# A nanobody against a Pseudoclavibacter transcriptional regulator

An arginine projects from one helix of the target, a transcriptional regulator from Pseudoclavibacter, and the starting nanobody draped its CDR3 loop over it. The rest of the site spanned helices and short loops. All structures and binding effects described here were predicted by computer, and none was measured at the bench.

Target sequence: MTTATTSRLEVMNRLGRAMADPSRSRILMRLLDGPDYPARLASDLGLTRQNVSNHLTCLRDCGIVVGTPEGRQTRYEIADPHLTQSLTTLVGVVLAVDEAAPCQDTSCPVPGCCEPGS

Starting nanobody: QVQLQESGGGLVQSGGSLRLSCAASRNISDLFWMGWYRQAPGNQRELVASIISRGIIVYVDSVKGRFTISRDIAENTVYLQMNSLNPEDTAVYYCKGIEMLRRGVADYWGKGTQVTVSS

Predicted starting complex, target first:
Amino acid sequence: MTTATTSRLEVMNRLGRAMADPSRSRILMRLLDGPDYPARLASDLGLTRQNVSNHLTCLRDCGIVVGTPEGRQTRYEIADPHLTQSLTTLVGVVLAVDEAAPCQDTSCPVPGCCEPGS
Amino acid sequence: QVQLQESGGGLVQSGGSLRLSCAASRNISDLFWMGWYRQAPGNQRELVASIISRGIIVYVDSVKGRFTISRDIAENTVYLQMNSLNPEDTAVYYCKGIEMLRRGVADYWGKGTQVTVSS
């Protein structure tokens, strides 16, 4: 019997929600380049240690990263190599929009898509 | 600020090869991500190949086995070796770099180089 896993739709939605925070996205982008530590992430990204720790806990609870204790630090890395590959590809995506043109439907629920200079 | 300059484009016959170069004005080891895009007339710009600082490489399916992305840190240059070219590869090719900054992320684009593949 196969243990139930998170559905493909839920994985897609969970990743979207996780990436919808600018600080959390920057942390994820750093982890594409390899494992890292909360203190170094905080220093490199200009975030507080607590803020980074909160985001890493969120990402771990979502199953996106794993933490490995190393003495007094925890080393974080992306949990699944397929995710690393996919997010690396995602970084290269070009959105097919004319940023100077107004949106045709102002009722879009996605923040930032129809705002000037977004 | 990083300036990117592509070179190596031109006219080539089907089945031929070209090597594109993207020279950076600053140390490319500072760039988290570098890649090549292409845009044919009437089409959207599309990713061709990318490489991140630790060496993970992505190719679009249509170029796998024919194109190779590489980088030379000493020369501050990223290359796209294009073999077995066909007319569908005709496009302007753009280099892109991404730098992780303390307060954000910066994207840098080159001005593009034309590749034309004749039958």
């Amino acid at each position: 019997m196969t243990t139930a896993t998170t559905s493909r739709l839920e994985v897609m939605n969970r990743l979207g929600r996780a990436m919808a925070d600018p600080s959390r996205s920057r942390i994820l982008m750093r982890l594409l380049d390899g494992p890292d530590y909360p203190a170094r992430l905080a220093s490199d990204l200009g975030l507080t240690r607590q803020n980074v720790s909160n985001h890493l806990t969120c990402l771990r609870d979502c199953g996106i990263v794993v933490g490995t204790p190393e003495g007094r630090q925890t080393r974080y890395e992306i949990a699944d190599p397929h995710l690393t590959q996919s997010l690396t590809t995602l970084v290269g995506v070009v959105l097919a929009v004319d940023e100077a043109a107004p949106c045709q439907d102002t009722s879009c629920p996605v923040p930032g898509c129809c705002e000037p200079g977004s | 600020q990083v300036q990117l300059q592509e070179s190596g484009g031109g006219l080539v016959q089907s089945g031929g090869s070209l090597r594109l170069s993207c020279a950076a004005s600053r140390n490319i080891s500072d760039l988290f991500w570098m890649g090549w895009y292409r845009q044919a007339p009437g089409n959207q710009r599309e990713l061709v190949a990318s490489i991140i600082s630790r060496g993970i490489i992505v190719y679009v399916d249509s170029v796998k086995g024919r194109f190779t992305i590489s980088r030379d840190i000493a020369e501050n240059t990223v290359y796209l070796q294009m073999n077995s070219l066909n007319p569908e590869d005709t496009a302007v090719y753009y280099c892109k770099g991404i730098e992780m900054l303390r307060r954000g992320v910066a994207d840098y684009w080159g001005k593009g180089t034309q590749v034309t593949v004749s039958s």

That arginine is the target's Arg26, with numbering sequential along each chain rather than by an antibody scheme. Every replacement was made in the binder, and each mutant was compared with the parent, the best design up to that point.

## CDR2 and its neighboring loops

The first mutant had arginine in place of Ser53, leucine in place of Ile56 and tyrosine in place of Val58. The original residues had, respectively, hydrogen-bonded to the target's Asp33, packed on its Thr88 and packed on its Thr89. Predicted affinity was higher, and this mutant became the parent. Arg53 formed a salt bridge with target Asp33, despite the like charge of target Arg30 nearby. Leu56 lay on target Thr84, Tyr58 covered Thr89, and binder Trp33 gained a hydrogen bond to the Thr88 backbone. The charge pair plausibly helped, but no replacement was tested alone.

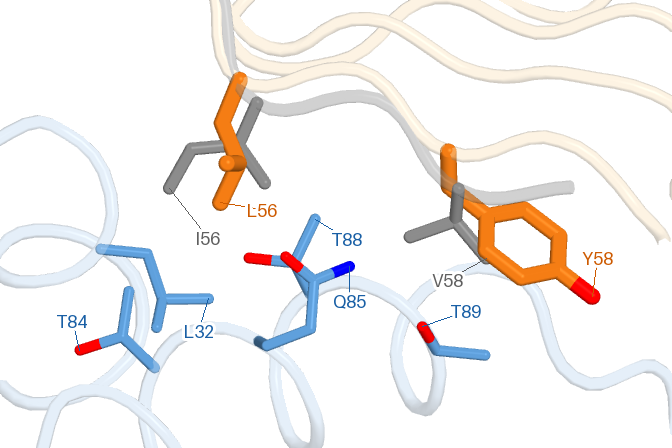
Leucine in place of Ile56 and tyrosine in place of Val58 near target Thr84, Thr88 and Thr89, with old side chains gray, new ones orange and target residues blue. Here and below, any dashes link polar atoms that lie close in one sampled model; a bond that most other predictions lack is treated as absent in the text.

Next came tryptophan in place of Arg54 and aspartate in place of Leu101. Arg54 had hydrogen-bonded to the target's Leu32 backbone and Asp33 and rested on Gly34, while the Leu101 backbone bonded to target Arg26. The result was a predicted loss. Asp101 kept the backbone bond and binder Met100 gained packing, but Trp54 merely leaned on target Asp33. The missing hydrogen bonds at position 54 were a likely cause.

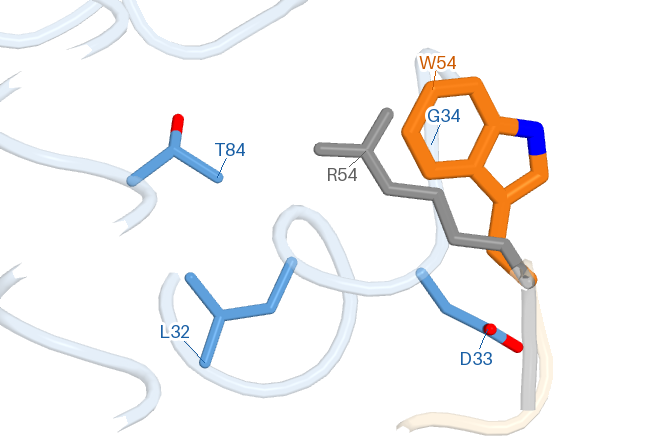
Tryptophan in place of Arg54, beside target Leu32, Asp33 and Gly34.

Another mutant put leucine in place of both Phe32 and Trp33, and isoleucine in place of Leu56. Phe32 had touched the target's Met29, Trp33 its Thr88, Val91 and Gly92, and Leu56 its Thr84. Predicted binding was far weaker, and no reliable pose emerged. Removing two aromatic rings may have left too little contact surface, though the blame could not be assigned.

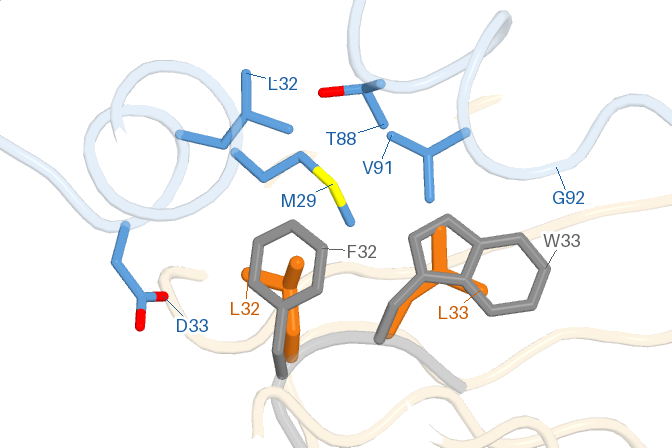
Leucine in place of Phe32 and Trp33, near target Met29, Thr88, Val91 and Gly92.

Asparagine in place of Leu56 was paired with tyrosine in place of Gly104. The leucine had packed on target Thr84, and the glycine had grazed target Arg26. This mutant was expected to be a weaker binder, and its placement was uncertain. Either lost hydrophobic packing or crowding in CDR3 could have been responsible.

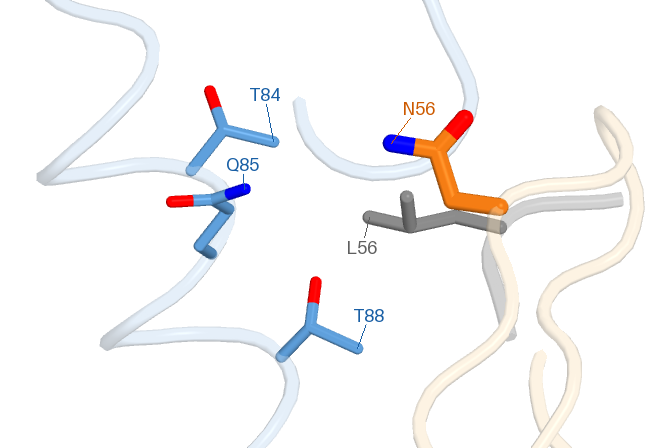
Asparagine in place of Leu56, near target Thr84, Gln85 and Thr88.

## CDR1, CDR2 and the base of CDR3

Methionine in place of Phe32 changed the side chain lying against the target's Met29. It was predicted to be helpful and was carried forward. Met32 touched the same partner, so the contacts did not explain the gain, although a flexible chain may fit there more closely than a rigid ring.

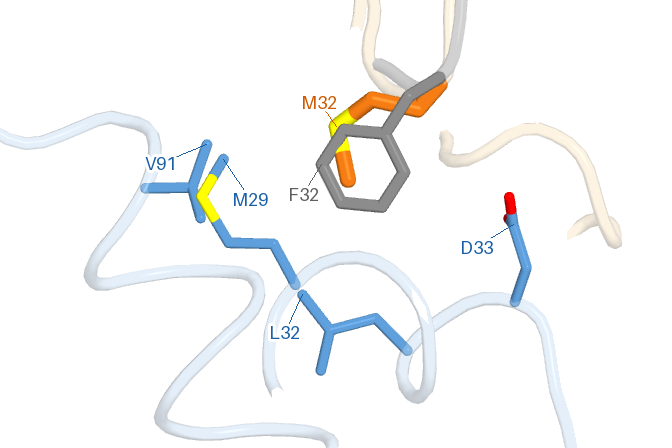
Methionine in place of Phe32, with target Met29, Leu32 and Asp33.

Phenylalanine was then tried in place of Lys96, which had only brushed the target's Val91. A large predicted loss followed, with no dependable model of the complex. So light a contact hardly accounted for this, and the lysine may instead have supported the binder's own loop structure.

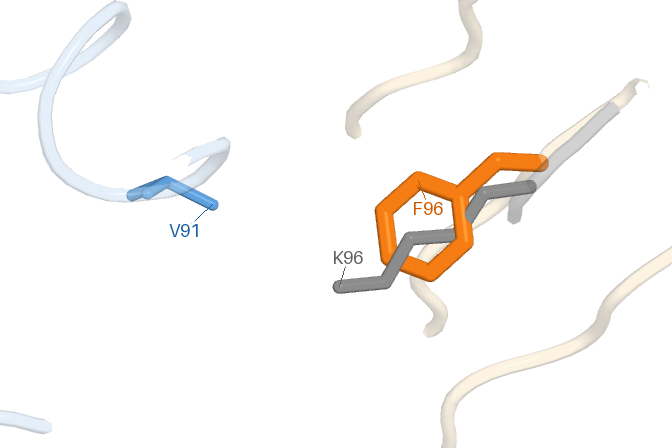
Phenylalanine in place of Lys96, near target Val91.

Tyrosine in place of Arg54 altered a residue that bonded to the target's Leu32 backbone and packed on its Asp33 and Gly34. Predicted affinity was much lower, and the binder could not be placed with confidence. Like tryptophan, tyrosine offers a stiff, uncharged ring, probably a poor match beside an aspartate.

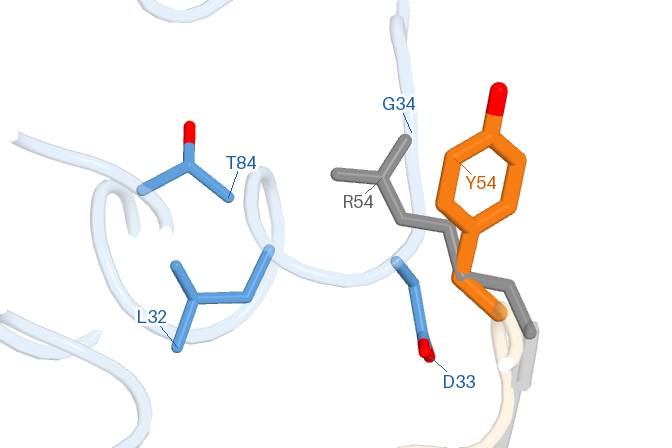
Tyrosine in place of Arg54, by target Leu32, Asp33 and Gly34.

Glutamine in place of Arg54 tested the same contacts with a flexible, polar side chain. It was predicted to be very harmful, again leaving the pose unresolved. Glutamine can donate hydrogen bonds, so the three variants together suggested a need for arginine's reach, its positive charge, or both.

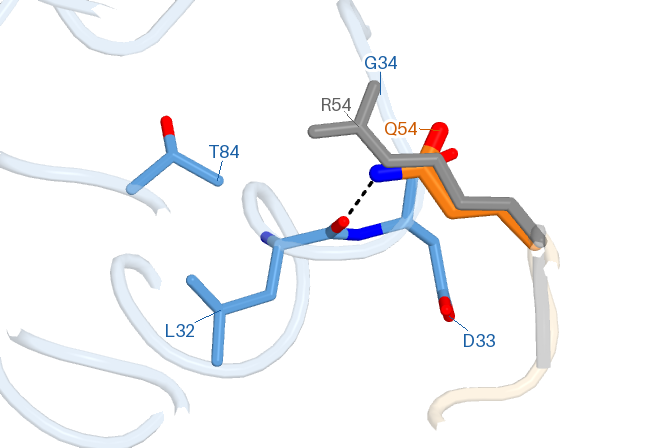
Glutamine in place of Arg54, next to target Leu32, Asp33 and Gly34.

Leucine in place of Trp33, this time alone, removed the indole that covered target Val91 and Gly92 and bonded to the Thr88 backbone. The mutant was expected to be a far weaker binder and had no convincing pose. Glycine leaves a helix surface open to a flat ring, and leucine probably could neither cover that patch nor supply the hydrogen bond. This replacement might by itself have explained the earlier triple mutant's loss.

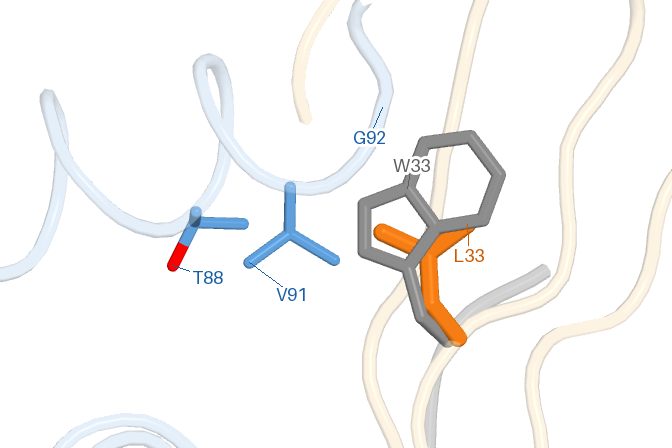
Leucine in place of Trp33, facing target Thr88, Val91 and Gly92.

## CDR3 and the edge of CDR2

Valine in place of Ile98 came with leucine in place of Met100. Ile98 had just reached the target's Val91, while Met100 packed on its Arg26 and Met29. The pair gave a predicted gain and defined the new parent. Val98 remained peripheral, but Leu100 packed on target Arg26, Met29, Arg30 and Leu45. A branched side chain may have nestled better among those residues, whose arginines have greasy stems, though the two replacements were not separated.

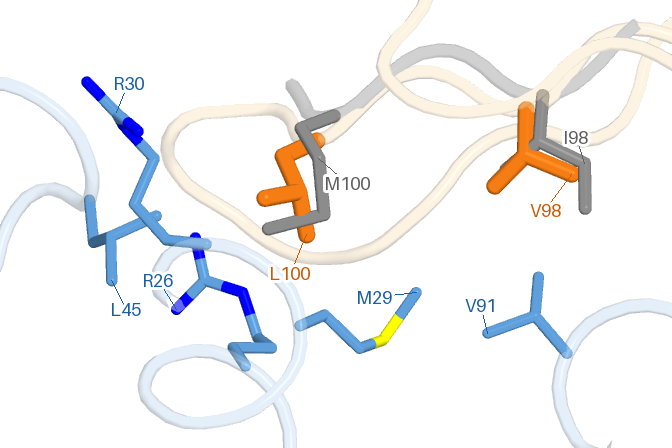
Leucine in place of Met100 and valine in place of Ile98, with target Arg26, Met29, Arg30, Leu45 and Val91.

Asparagine in place of Ile57 changed a residue in marginal contact with target Gln85. It was predicted to be harmless but brought no clear benefit, so the parent stayed. Asn57 was equally marginal, which probably explained the tolerance. Nearby, a backbone hydrogen bond to target Asp33 passed from binder Arg54 to Arg53, and packing on target Gly34 and Thr84 was lost.

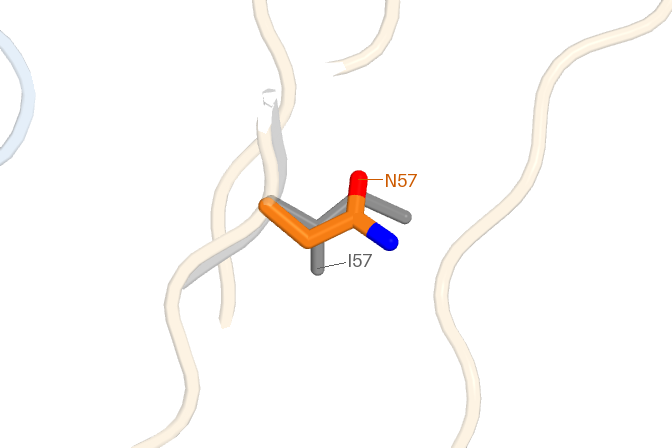
Asparagine in place of Ile57, with no target residue near enough to be drawn.

Tyrosine was put in place of Val105, which sat against the target's Arg26 and Met29. Predicted binding was much weaker, with no trustworthy pose. The space that held a compact valine was probably too tight for a phenol ring.

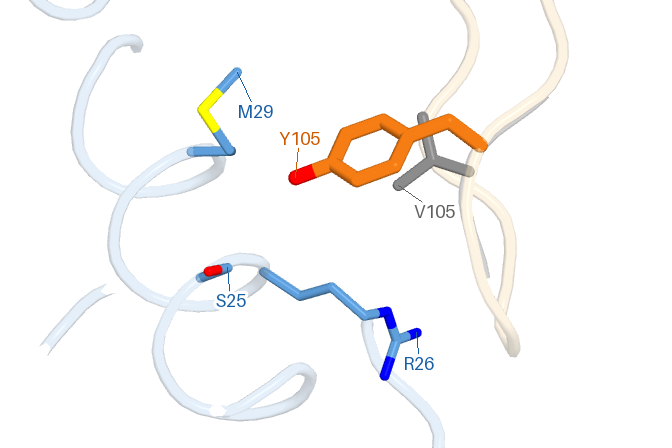
Tyrosine in place of Val105, near target Ser25, Arg26 and Met29.

The next mutant combined proline in place of Leu56 with histidine in place of Gly104. Leu56 had packed on target Thr84 and Gln85, and the Gly104 backbone now bonded to target Arg26. The predicted loss was large. Pro56 kept only Thr84, His104 scarcely reached Arg26, and binder Arg54 lost its hold on target Leu32 and Gly34. Proline restricts a backbone and glycine frees it, so either loop may have been distorted.

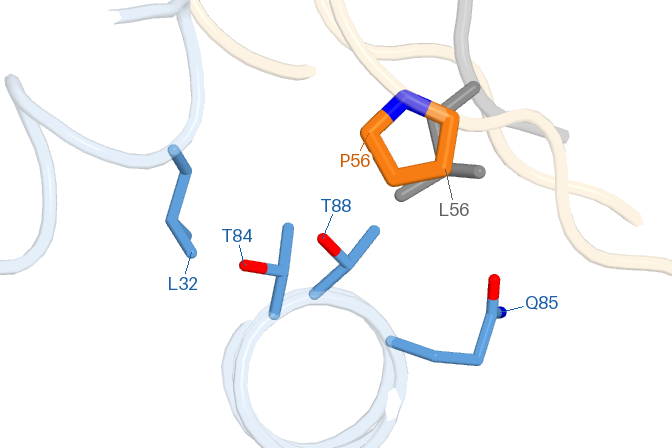
Proline in place of Leu56, near target Leu32, Thr84, Gln85 and Thr88.

## Across the three loops

One mutant carried phenylalanine in place of Met32, tyrosine in place of Leu56 and leucine in place of Lys96. The old residues had met the target at Met29, at Thr84 and Gln85, and faintly at Val91, respectively. Predicted affinity was far lower, and the binding mode was left undetermined. The mutant undid an earlier gain and removed a lysine that had already seemed sensitive, so Tyr56 could not be judged separately.

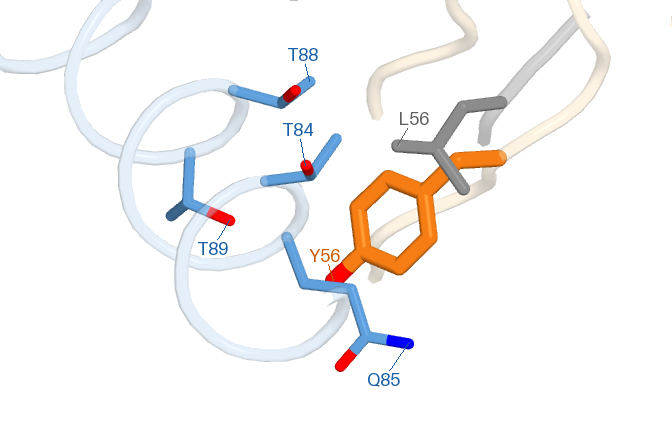
Tyrosine in place of Leu56, by target Thr84, Gln85, Thr88 and Thr89.

Threonine in place of Ile52 changed the side chain spanning the target's Leu32 and Thr88. It was predicted to be strongly harmful, and no credible pose was found. A shorter, polar residue probably could not fill the hydrophobic gap between the two helices.

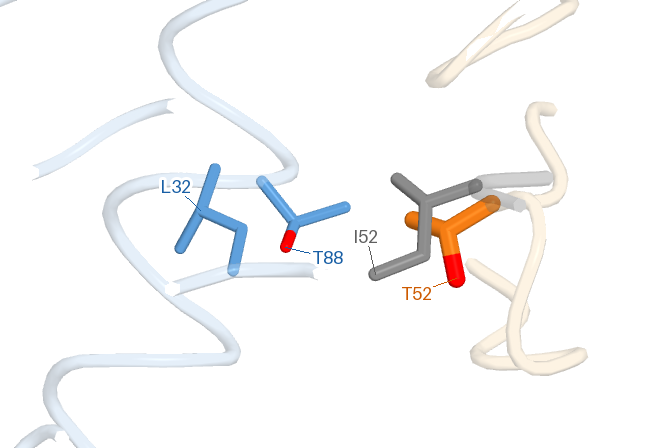
Threonine in place of Ile52, with target Leu32 and Thr88.

Aspartate in place of Leu101 was also tested alone, at a position whose backbone bonded to target Arg26. Predicted binding was stronger, and the replacement was kept. That bond persisted, while binder Arg102 gained a backbone-to-backbone hydrogen bond with target Asp44 and packing on Leu45. Binder Arg54 gave up its backbone bond to target Asp33. Asp101 formed no salt bridge, so it may have acted by settling the loop. The result also pointed to Trp54 as the liability in the earlier pairing, although the parent had changed since.

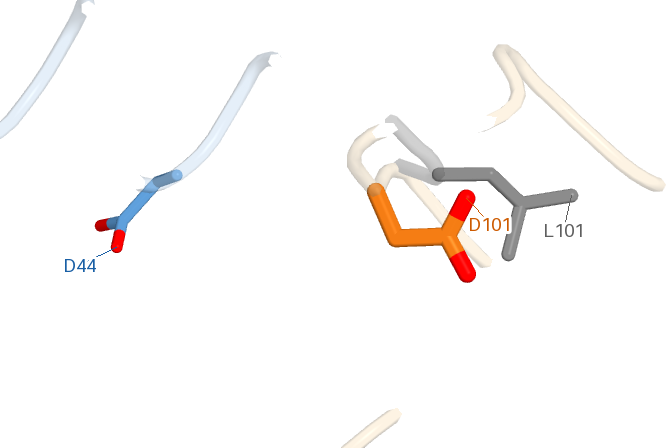
Aspartate in place of Leu101, near target Asp44.

## What the target wants

That last mutant was the best design overall, with a confidently modelled interface and far stronger predicted binding than the starting nanobody.

Final nanobody: QVQLQESGGGLVQSGGSLRLSCAASRNISDLMWMGWYRQAPGNQRELVASIIRRGLIYYVDSVKGRFTISRDIAENTVYLQMNSLNPEDTAVYYCKGVELDRRGVADYWGKGTQVTVSS

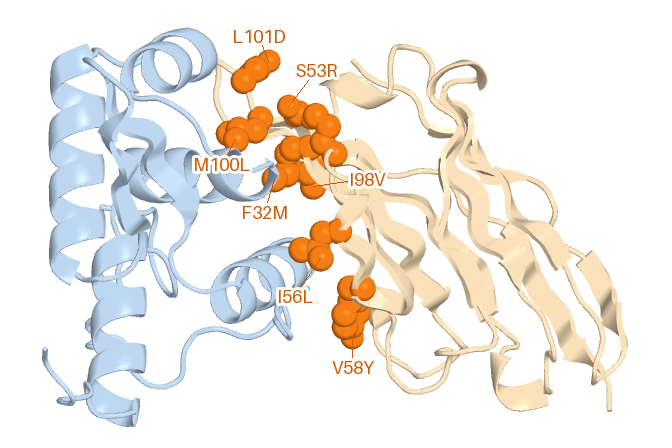
The final complex, with the target pale blue, the binder pale orange and side chains that differ from the start as orange spheres.

The predictions favored a hydrophobic center, with binder Trp33 over target Val91 and Gly92, Ile52 between target Leu32 and Thr88, and Met32, Leu100 and compact Val105 around target Met29. Beside target Asp33 they favored arginine at binder position 54 and, less certainly, at 53. In CDR3 they favored Asp101, with backbone bonds to target Arg26 and Asp44 holding the loop. Leu56 and Tyr58 lay along the target's Thr84 to Thr89 stretch, but were supported only in combination.

The predictions disfavored shrinking binder Trp33 or Ile52, putting a neutral residue at 54, and placing an aromatic ring at 96 or 105. They also argued for keeping Gly104, though it was never changed alone.